Interviewer: How does a nanobody grip a site where aromatic and aliphatic side chains lie among charges of both signs? The target is N(4)-acetylcytidine amidohydrolase from Pseudomonadota.

Target sequence: MQPNEITFYQRFEADILAGRKTITIRDKSESHFKAGDILRVGRFEDNQYFCTIEVLSVSPITLDELTEQHAKQENMGLDKLKEVIKTIYPNEHESWIINFKLIG

Starting nanobody: EVQLQASGGGLVQAGGSLRLSCAASRSFKYVDAMGWYRQAPGKQRELVASISSDGKTYYPDSVKGRFAISRDNAENTVYLQMNSLKPEDTAVYYCNTGYGSIAQFWGQGTQVTVSS

This is the structural model for those sequences.
């Protein structure tokens, strides 16, 4: 993956293009992005480019700090979001909130 | 954290077959999609197969009809069956998985070498 690239599952494509999705929750491996970064966005499933976003902020967050707003952005309930993270990371874990906007 | 262990590579003559495996240390319960990539020396890593949680698959034209991806949720393993191998298929092959858009994990690669 190139440093100016990011992927989303296809199920998020319409939400991103409509501006309904403006945050994503990622782990440490994708915590290197910075405000002002311009990212080419592709679908995870076929690696096809579909838009360009600008990173607005990147902030750490713990499991207990997640809210219903964060979960809504992931198209799931808060209890399910926490369960997904616990399945990946059964011990304590930090996540990162990436806020972004569509630019093309 | 999820660990992915790719295996099954090796040396094979052109026209031969190999089956790669990628075993995960965590359940595939929340995996939206899984993929196999390859990287030849001096080239960009490229997607060669993916499978989504609903069973849809994707293959680029370079491998379509020759490669088949499958998943075994009971064994938390994804496979890549590679048939009719060509010298141009020589690369390090990597698997990856994504969990609910939260995290993507990459396995260590397994070398595939196809001799002419």
């Amino acid at each position: 993956m190139q440093p100016n690239e990011i992927t989303f599952y296809q199920r998020f494509e319409a939400d991103i293009l409509a501006g309904r999705k403006t945050i994503t929750i990622r782990d440490k491996s994708e915590s290197h992005f910075k405000a002002g970064d311009i990212l080419r966005v592709g679908r995870f499933e076929d690696n096809q480019y579909f838009c360009t976003i600008e990173v607005l902020s990147v902030s750490p967050i713990t499991l207990d700090e997640l809210t219903e707003q964060h979960a809504k952005q992931e198209n799931m309930g808060l209890d399910k979001l926490k369960e997904v993270i616990k399945t990946i990371y059964p011990n304590e874990h930090e996540s990162w909130i990436i806020n972004f906007k569509l630019i093309g | 954290e999820v660990q992915l262990q790719a295996s099954g590579g090796g040396l094979v003559q052109a026209g031969g077959s190999l089956r790669l495996s990628c075993a995960a240390s965590r359940s595939f319960k929340y995996v939206d999609a899984m993929g196999w990539y390859r990287q030849a020396p001096g080239k960009q890593r490229e997607l060669v197969a993916s499978i989504s949680s609903d069973g849809k698959t994707y293959y680029p034209d370079s491998v379509k009809g020759r490669f088949a991806i499958s998943r075994d949720n009971a064994e938390n393993t994804v496979y890549l069956q590679m048939n009719s191998l060509k010298p141009e298929d020589t690369a390090v092959y990597y698997c990856n998985t994504g969990y609910g858009s939260i995290a993507q994990f990459w396995g260590q690669g397994t070398q595939v070498t196809v001799s002419s």

Designer: It has to cover the nonpolar surface while finding partners for the polar groups it buries. All the structures here are predictions, and the gains and losses in binding are computed from them, not measured. Numbering is sequential along each chain, with no antibody scheme. Each step modifies the reference, meaning the best design so far.

Interviewer: What does D32E do in the binder's CDR1?

Designer: The modelled interaction gets stronger, and this becomes the reference. Both acids lie against target Y9 and form a salt bridge with target R11. The longer glutamate may reach that arginine more comfortably, but the contacts alone don't explain the gain.

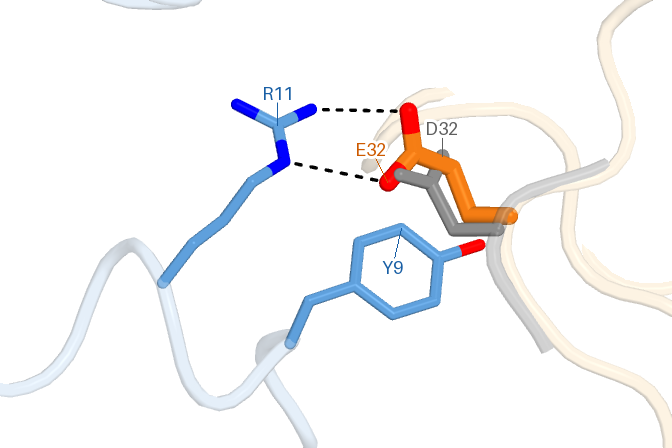
D32E beside target Y9 and R11, with the old side chain gray, the new one orange and target residues blue. Each close-up shows one of several predicted models, with close polar atoms joined by dashes; the description keeps to bonds found in a majority of the models.

Interviewer: And Y58L in CDR2 with S101E in CDR3?

Designer: The pair comes out behind in the prediction and is dropped. Binder E101 gains a salt bridge with target K21 but sits near the like charge of target E74. Leucine still touches target D46, as tyrosine does. Either substitution could be responsible.

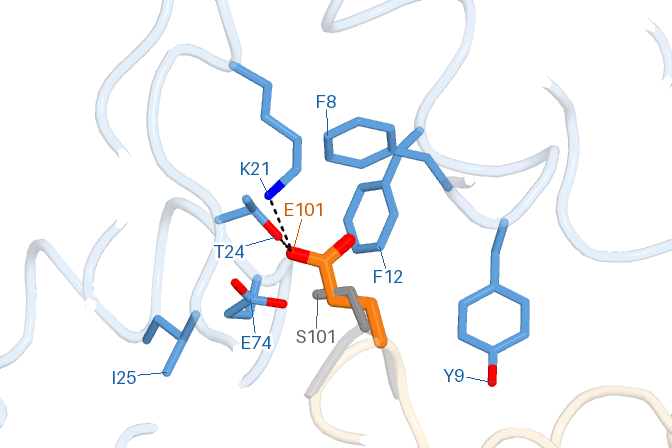
S101E among target F8, Y9, F12, K21, T24 and E74.

Interviewer: What about R26I and Y30W, both in CDR1?

Designer: That design is predicted to bind far more weakly, so neither stays. Tryptophan lacks the hydroxyl of Y30, and the hydrogen bond to target E83 disappears, as does binder K29's salt bridge to it. Binder position 26 shifts from target P90 to I88. Losing polar links to this helix may contribute.

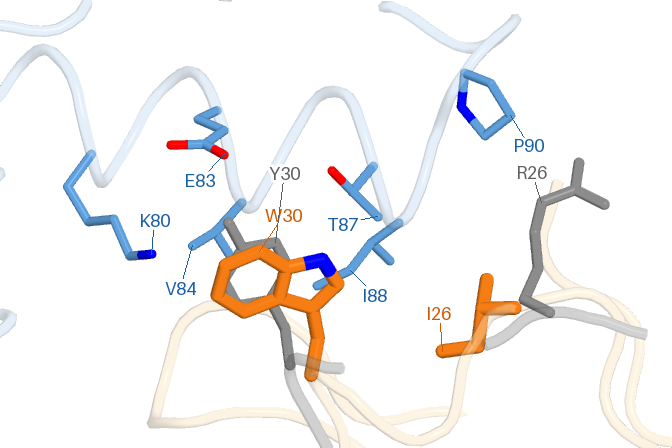
R26I and Y30W with target K80, E83, V84, T87, I88 and P90.

Interviewer: How do S52I in CDR2 and Q104F in CDR3 fare?

Designer: The predicted effect is positive, and both are kept. Isoleucine reaches target E45, where serine has no steady contact. Phenylalanine gives up glutamine's hydrogen bond to target T7, keeps contact with target F44 and adds Y9 and R26. Better coverage of the aromatic patch is plausible, though the credit belongs to the pair.

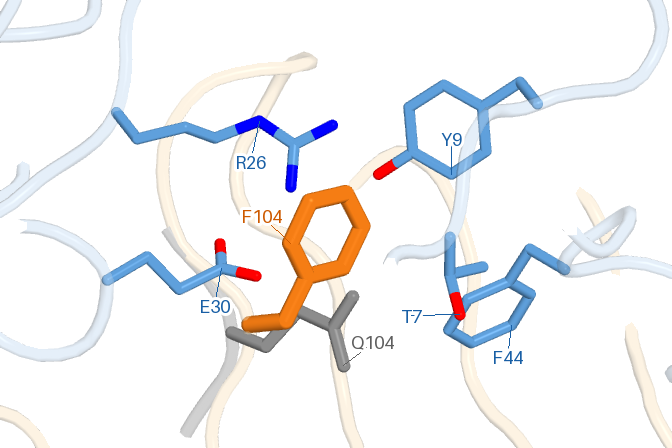
Q104F near target T7, Y9, R26 and F44.

Interviewer: What happens with A33G and G100E?

Designer: They come out ahead in the prediction and join the reference. Glycine 33 trades alanine's packing against target Y9 and F44 for a backbone hydrogen bond to Y9. In CDR3, E100 keeps its backbone bond to Y9, bridges to target R11 and K80, and lies against M76 and V84. Glutamate seems suited to a nonpolar stretch flanked by positive charges, but its effect isn't isolated.

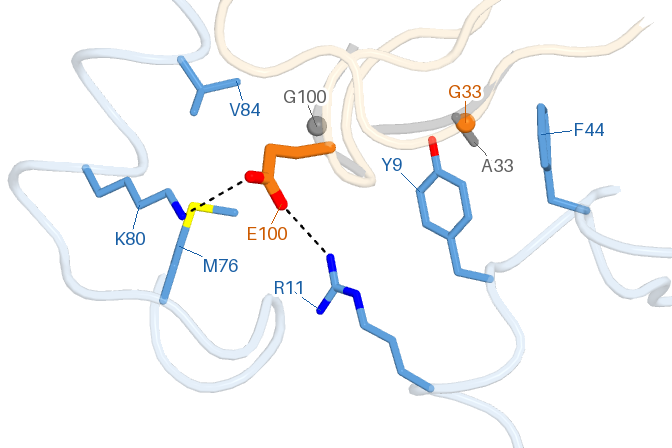
A33G and G100E with target Y9, R11, F44, M76, K80 and V84.

Interviewer: Suppose CDR2 takes S50L and Y58L.

Designer: The modelled interaction gets much weaker, and the reference stands. Leucine 50 touches target F44 and E45 but cannot make serine's hydrogen bond to the E45 backbone. Leucine 58 loses target D46 and only grazes E45, while the binder's framework L47 loses target D46 and N47. The hold on this polar loop appears to loosen.

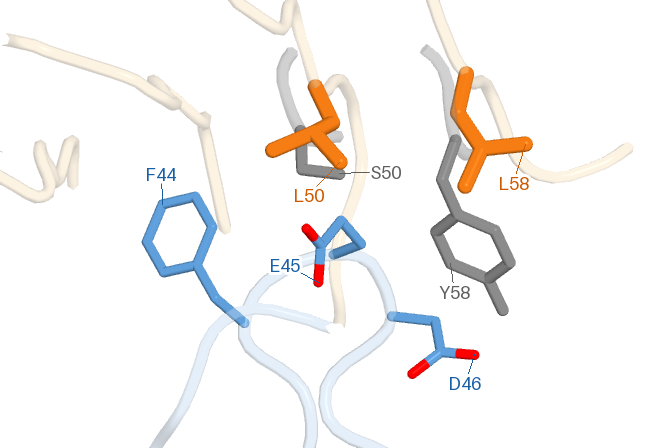
S50L and Y58L beside target F44, E45 and D46.

Interviewer: And G33N with Y58Q?

Designer: This step falls far behind in the prediction and is discarded. Asparagine touches target Y9 without glycine's backbone hydrogen bond, and glutamine finds no steady partner in place of target D46. Binder L47 and S50 also lose contacts with that loop. New hydrogen bonds from binder Y37 apparently don't compensate.

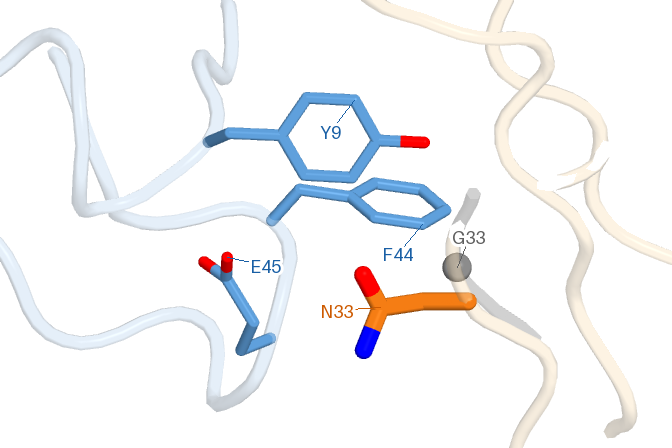
G33N near target Y9, F44 and E45.

Interviewer: What comes of M34W and A103M?

Designer: The predicted effect is negative, so neither is kept. In CDR1, either residue at 34 merely brushes target F44. In CDR3, methionine loses target D27 but adds contacts with I25, R26 and Y89, including a backbone hydrogen bond to I25. Meanwhile binder I52 loses target Y9 and F44, so the extra bulk may displace useful packing.

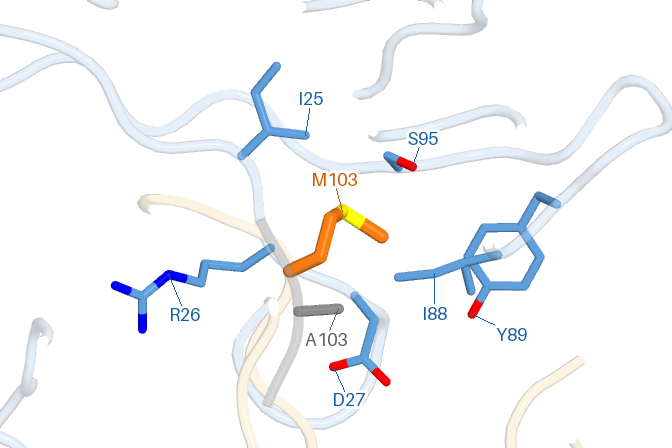
A103M among target I25, R26, D27, I88 and Y89.

Interviewer: How about M34A with S101E?

Designer: This design is predicted to bind more tightly and becomes the reference. Position 34 stays marginal to the interface. Glutamate 101 replaces serine's hydrogen bond to target E74 with one to T24, forms salt bridges with target K21 and R26, and adds packing against F8 and Y9. That may outweigh repulsion from E74. Since S101E also appears in a losing pair, its value may depend on the accompanying substitution or the surrounding sequence.

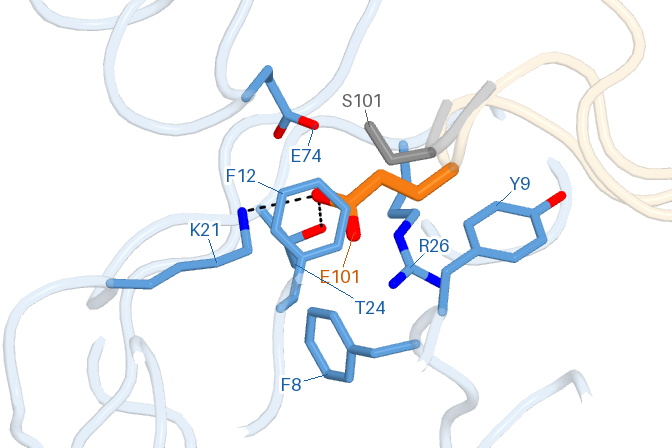
S101E with target F8, Y9, K21, T24, R26 and E74.

Interviewer: What if E101D shortens that side chain?

Designer: The prediction is essentially unchanged, and E101 stays. Aspartate keeps the hydrogen bonds to target T24 and R26 but loses both salt bridges. That cautions against treating those bridges as the source of the previous gain.

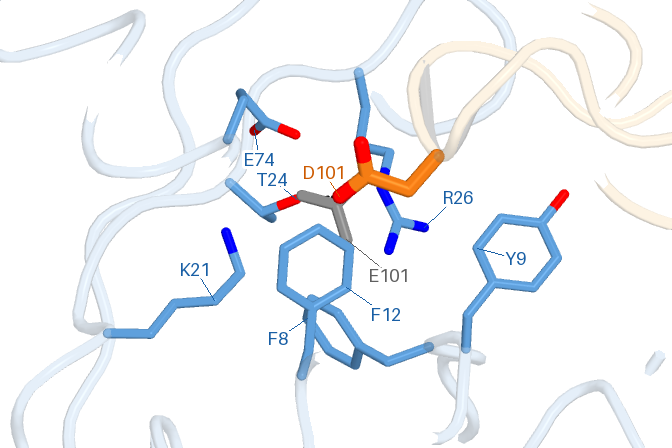
E101D with target Y9, F12, K21, T24, R26 and E74.

Interviewer: Further along CDR3, what do I102T and F105Y do?

Designer: The modelled interaction gets weaker, so both are set aside. Threonine keeps the backbone hydrogen bond to target D27 but exchanges contacts with I25, V84 and I88 for I85. Tyrosine 105 stays against target I88 and adds a hydrogen bond to Y89. The lost hydrophobic packing probably costs more than that bond returns.

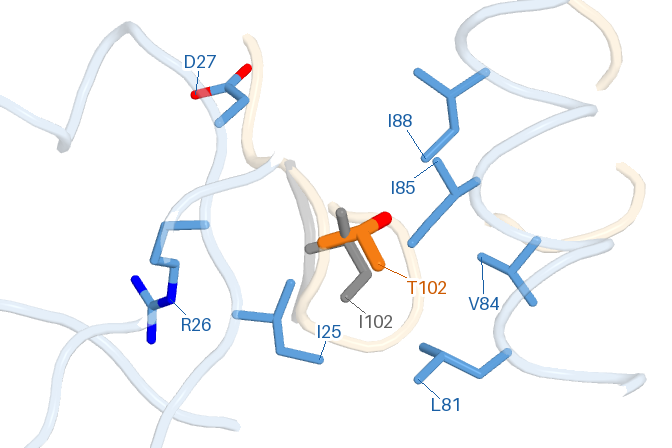
I102T among target I25, D27, V84, I85 and I88.

Interviewer: And A34F with S50R?

Designer: The predicted effect is strongly negative, leaving the reference as it is. Phenylalanine makes no steady target contact, and arginine bonds to the backbone of target F44 instead of E45. Binder G33 and I52 lose contacts with target Y9, and binder N96 with F44, suggesting that the larger residues disturb the fit nearby.

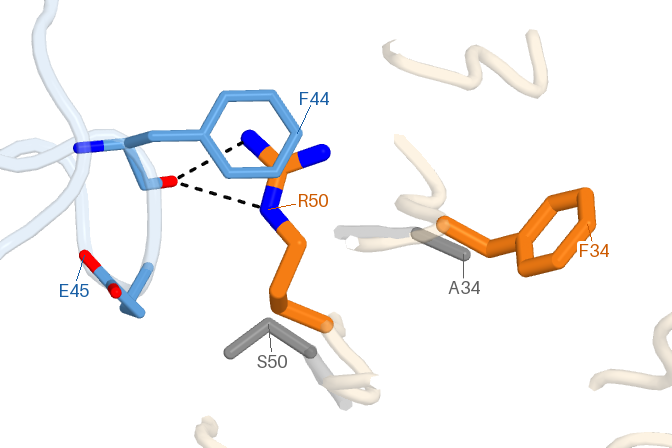
A34F and S50R with target F44 and E45.

Interviewer: What does E32I do alone?

Designer: It comes out level in the prediction, and E32 remains. Isoleucine keeps contact with target Y9 and gives up the salt bridge to R11. That charge looks dispensable here, perhaps because binder E100 also pairs with R11.

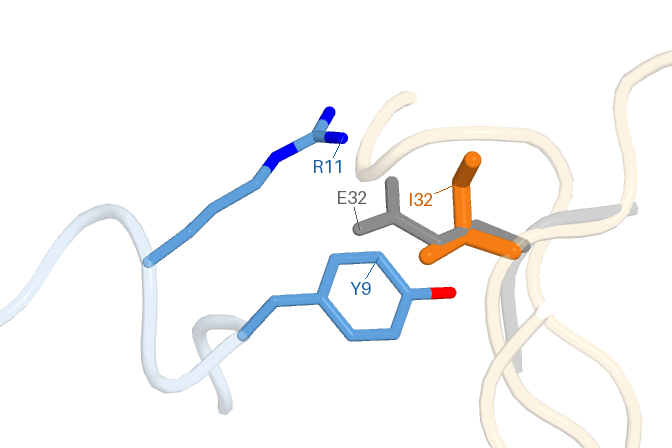
E32I beside target Y9 and R11.

Interviewer: How do G33S and S50I compare with the reference?

Designer: The design is predicted to bind more weakly and isn't retained. Serine 33 still hydrogen-bonds to target Y9 and adds packing. Isoleucine 50 touches target F44 and E45 but loses the bond to E45's backbone, and binder L47 loses target D46 and N47. The resemblance to the S50L step suggests that bulk at 50 is unwelcome.

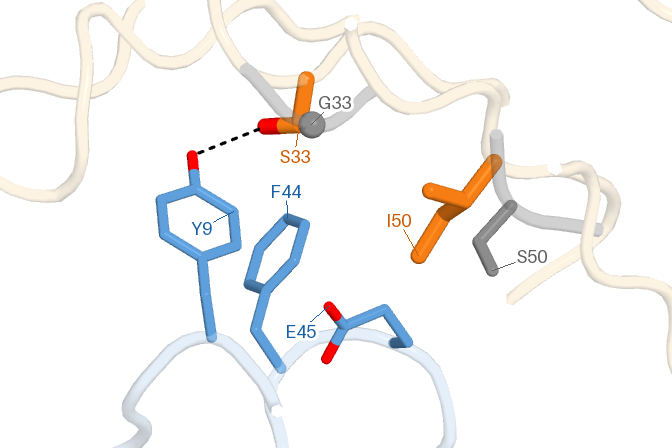
G33S and S50I near target Y9, F44 and E45.

Interviewer: What about E100V with I102E?

Designer: The predicted effect is neutral, so the reference holds. Valine keeps contact with target M76 and V84 but loses the bridges to R11 and K80. Glutamate 102 leaves isoleucine's hydrophobic patch for target K21, T24 and R26, which binder E101 engages in the reference. The loop seems to rearrange, with new contacts offsetting the losses.

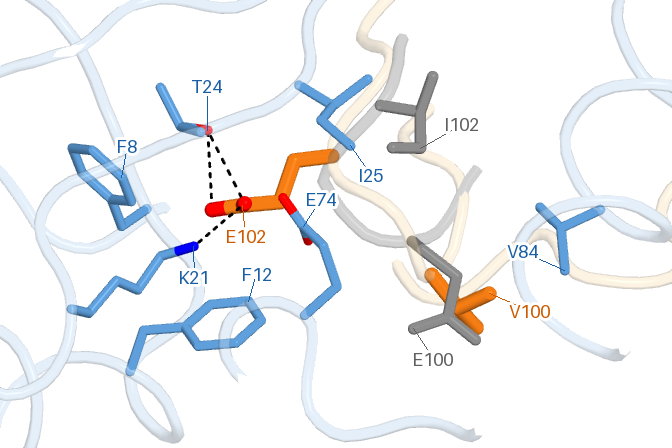
E100V and I102E with target F8, F12, K21, T24, E74 and V84.

Interviewer: And S50Y with E100S?

Designer: They come out behind in the prediction and are dropped. Tyrosine lies against target Y9, F44 and E45 but loses serine's hydrogen bond. Serine 100 retains only the backbone bond to target Y9, without glutamate's salt bridges or packing. Either loss could matter.

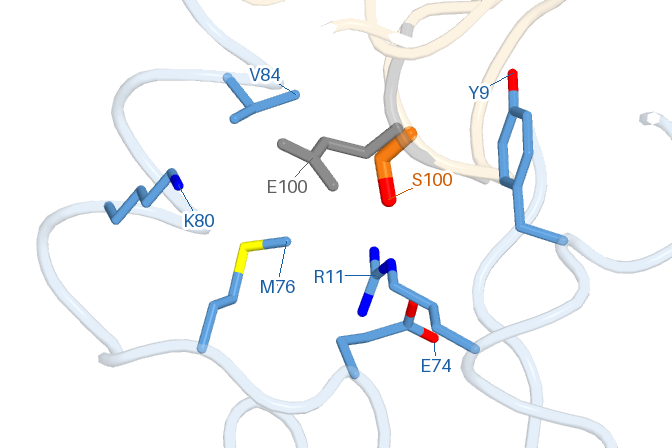
E100S among target Y9, R11, M76, K80 and V84.

Interviewer: Which design is best overall?

Designer: The one carrying D32E, A33G, M34A, S52I, G100E, S101E and Q104F. It is predicted to bind far more tightly than the starting nanobody, and its interface is modelled with confidence.

Final sequence: EVQLQASGGGLVQAGGSLRLSCAASRSFKYVEGAGWYRQAPGKQRELVASIISDGKTYYPDSVKGRFAISRDNAENTVYLQMNSLKPEDTAVYYCNTGYEEIAFFWGQGTQVTVSS

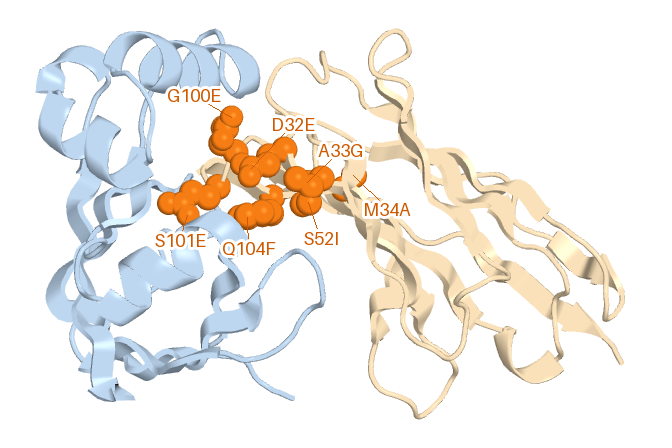
The whole final complex, with the target pale blue, the binder pale orange and side chains that differ from the start as orange spheres.

Interviewer: So what does this target want from a binder?

Designer: The predictions favor a CDR3 that combines acidic and hydrophobic side chains. Glutamate at 100 reaches target R11 and K80, while either acid serves at 101, beside target T24. Binder I102 and F105 cover target I88, and binder F104 and I52 cover target Y9 and F44. Individual salt bridges appear negotiable: position 32 accepts isoleucine, and an acid at 102 is tolerated alongside valine at 100.

Around that core, the predictions favor glycine at 33, a small residue at 34, serine at 50 bonding to the target's E45 backbone, and tyrosines at 30 and 58 against the target's E83 helix and D46 loop. They argue against enlarging 50, putting aromatics at 34 or replacing those tyrosines, since every such design falls behind. Most of these preferences come from paired substitutions, so they are firmer for the combinations than for any one residue.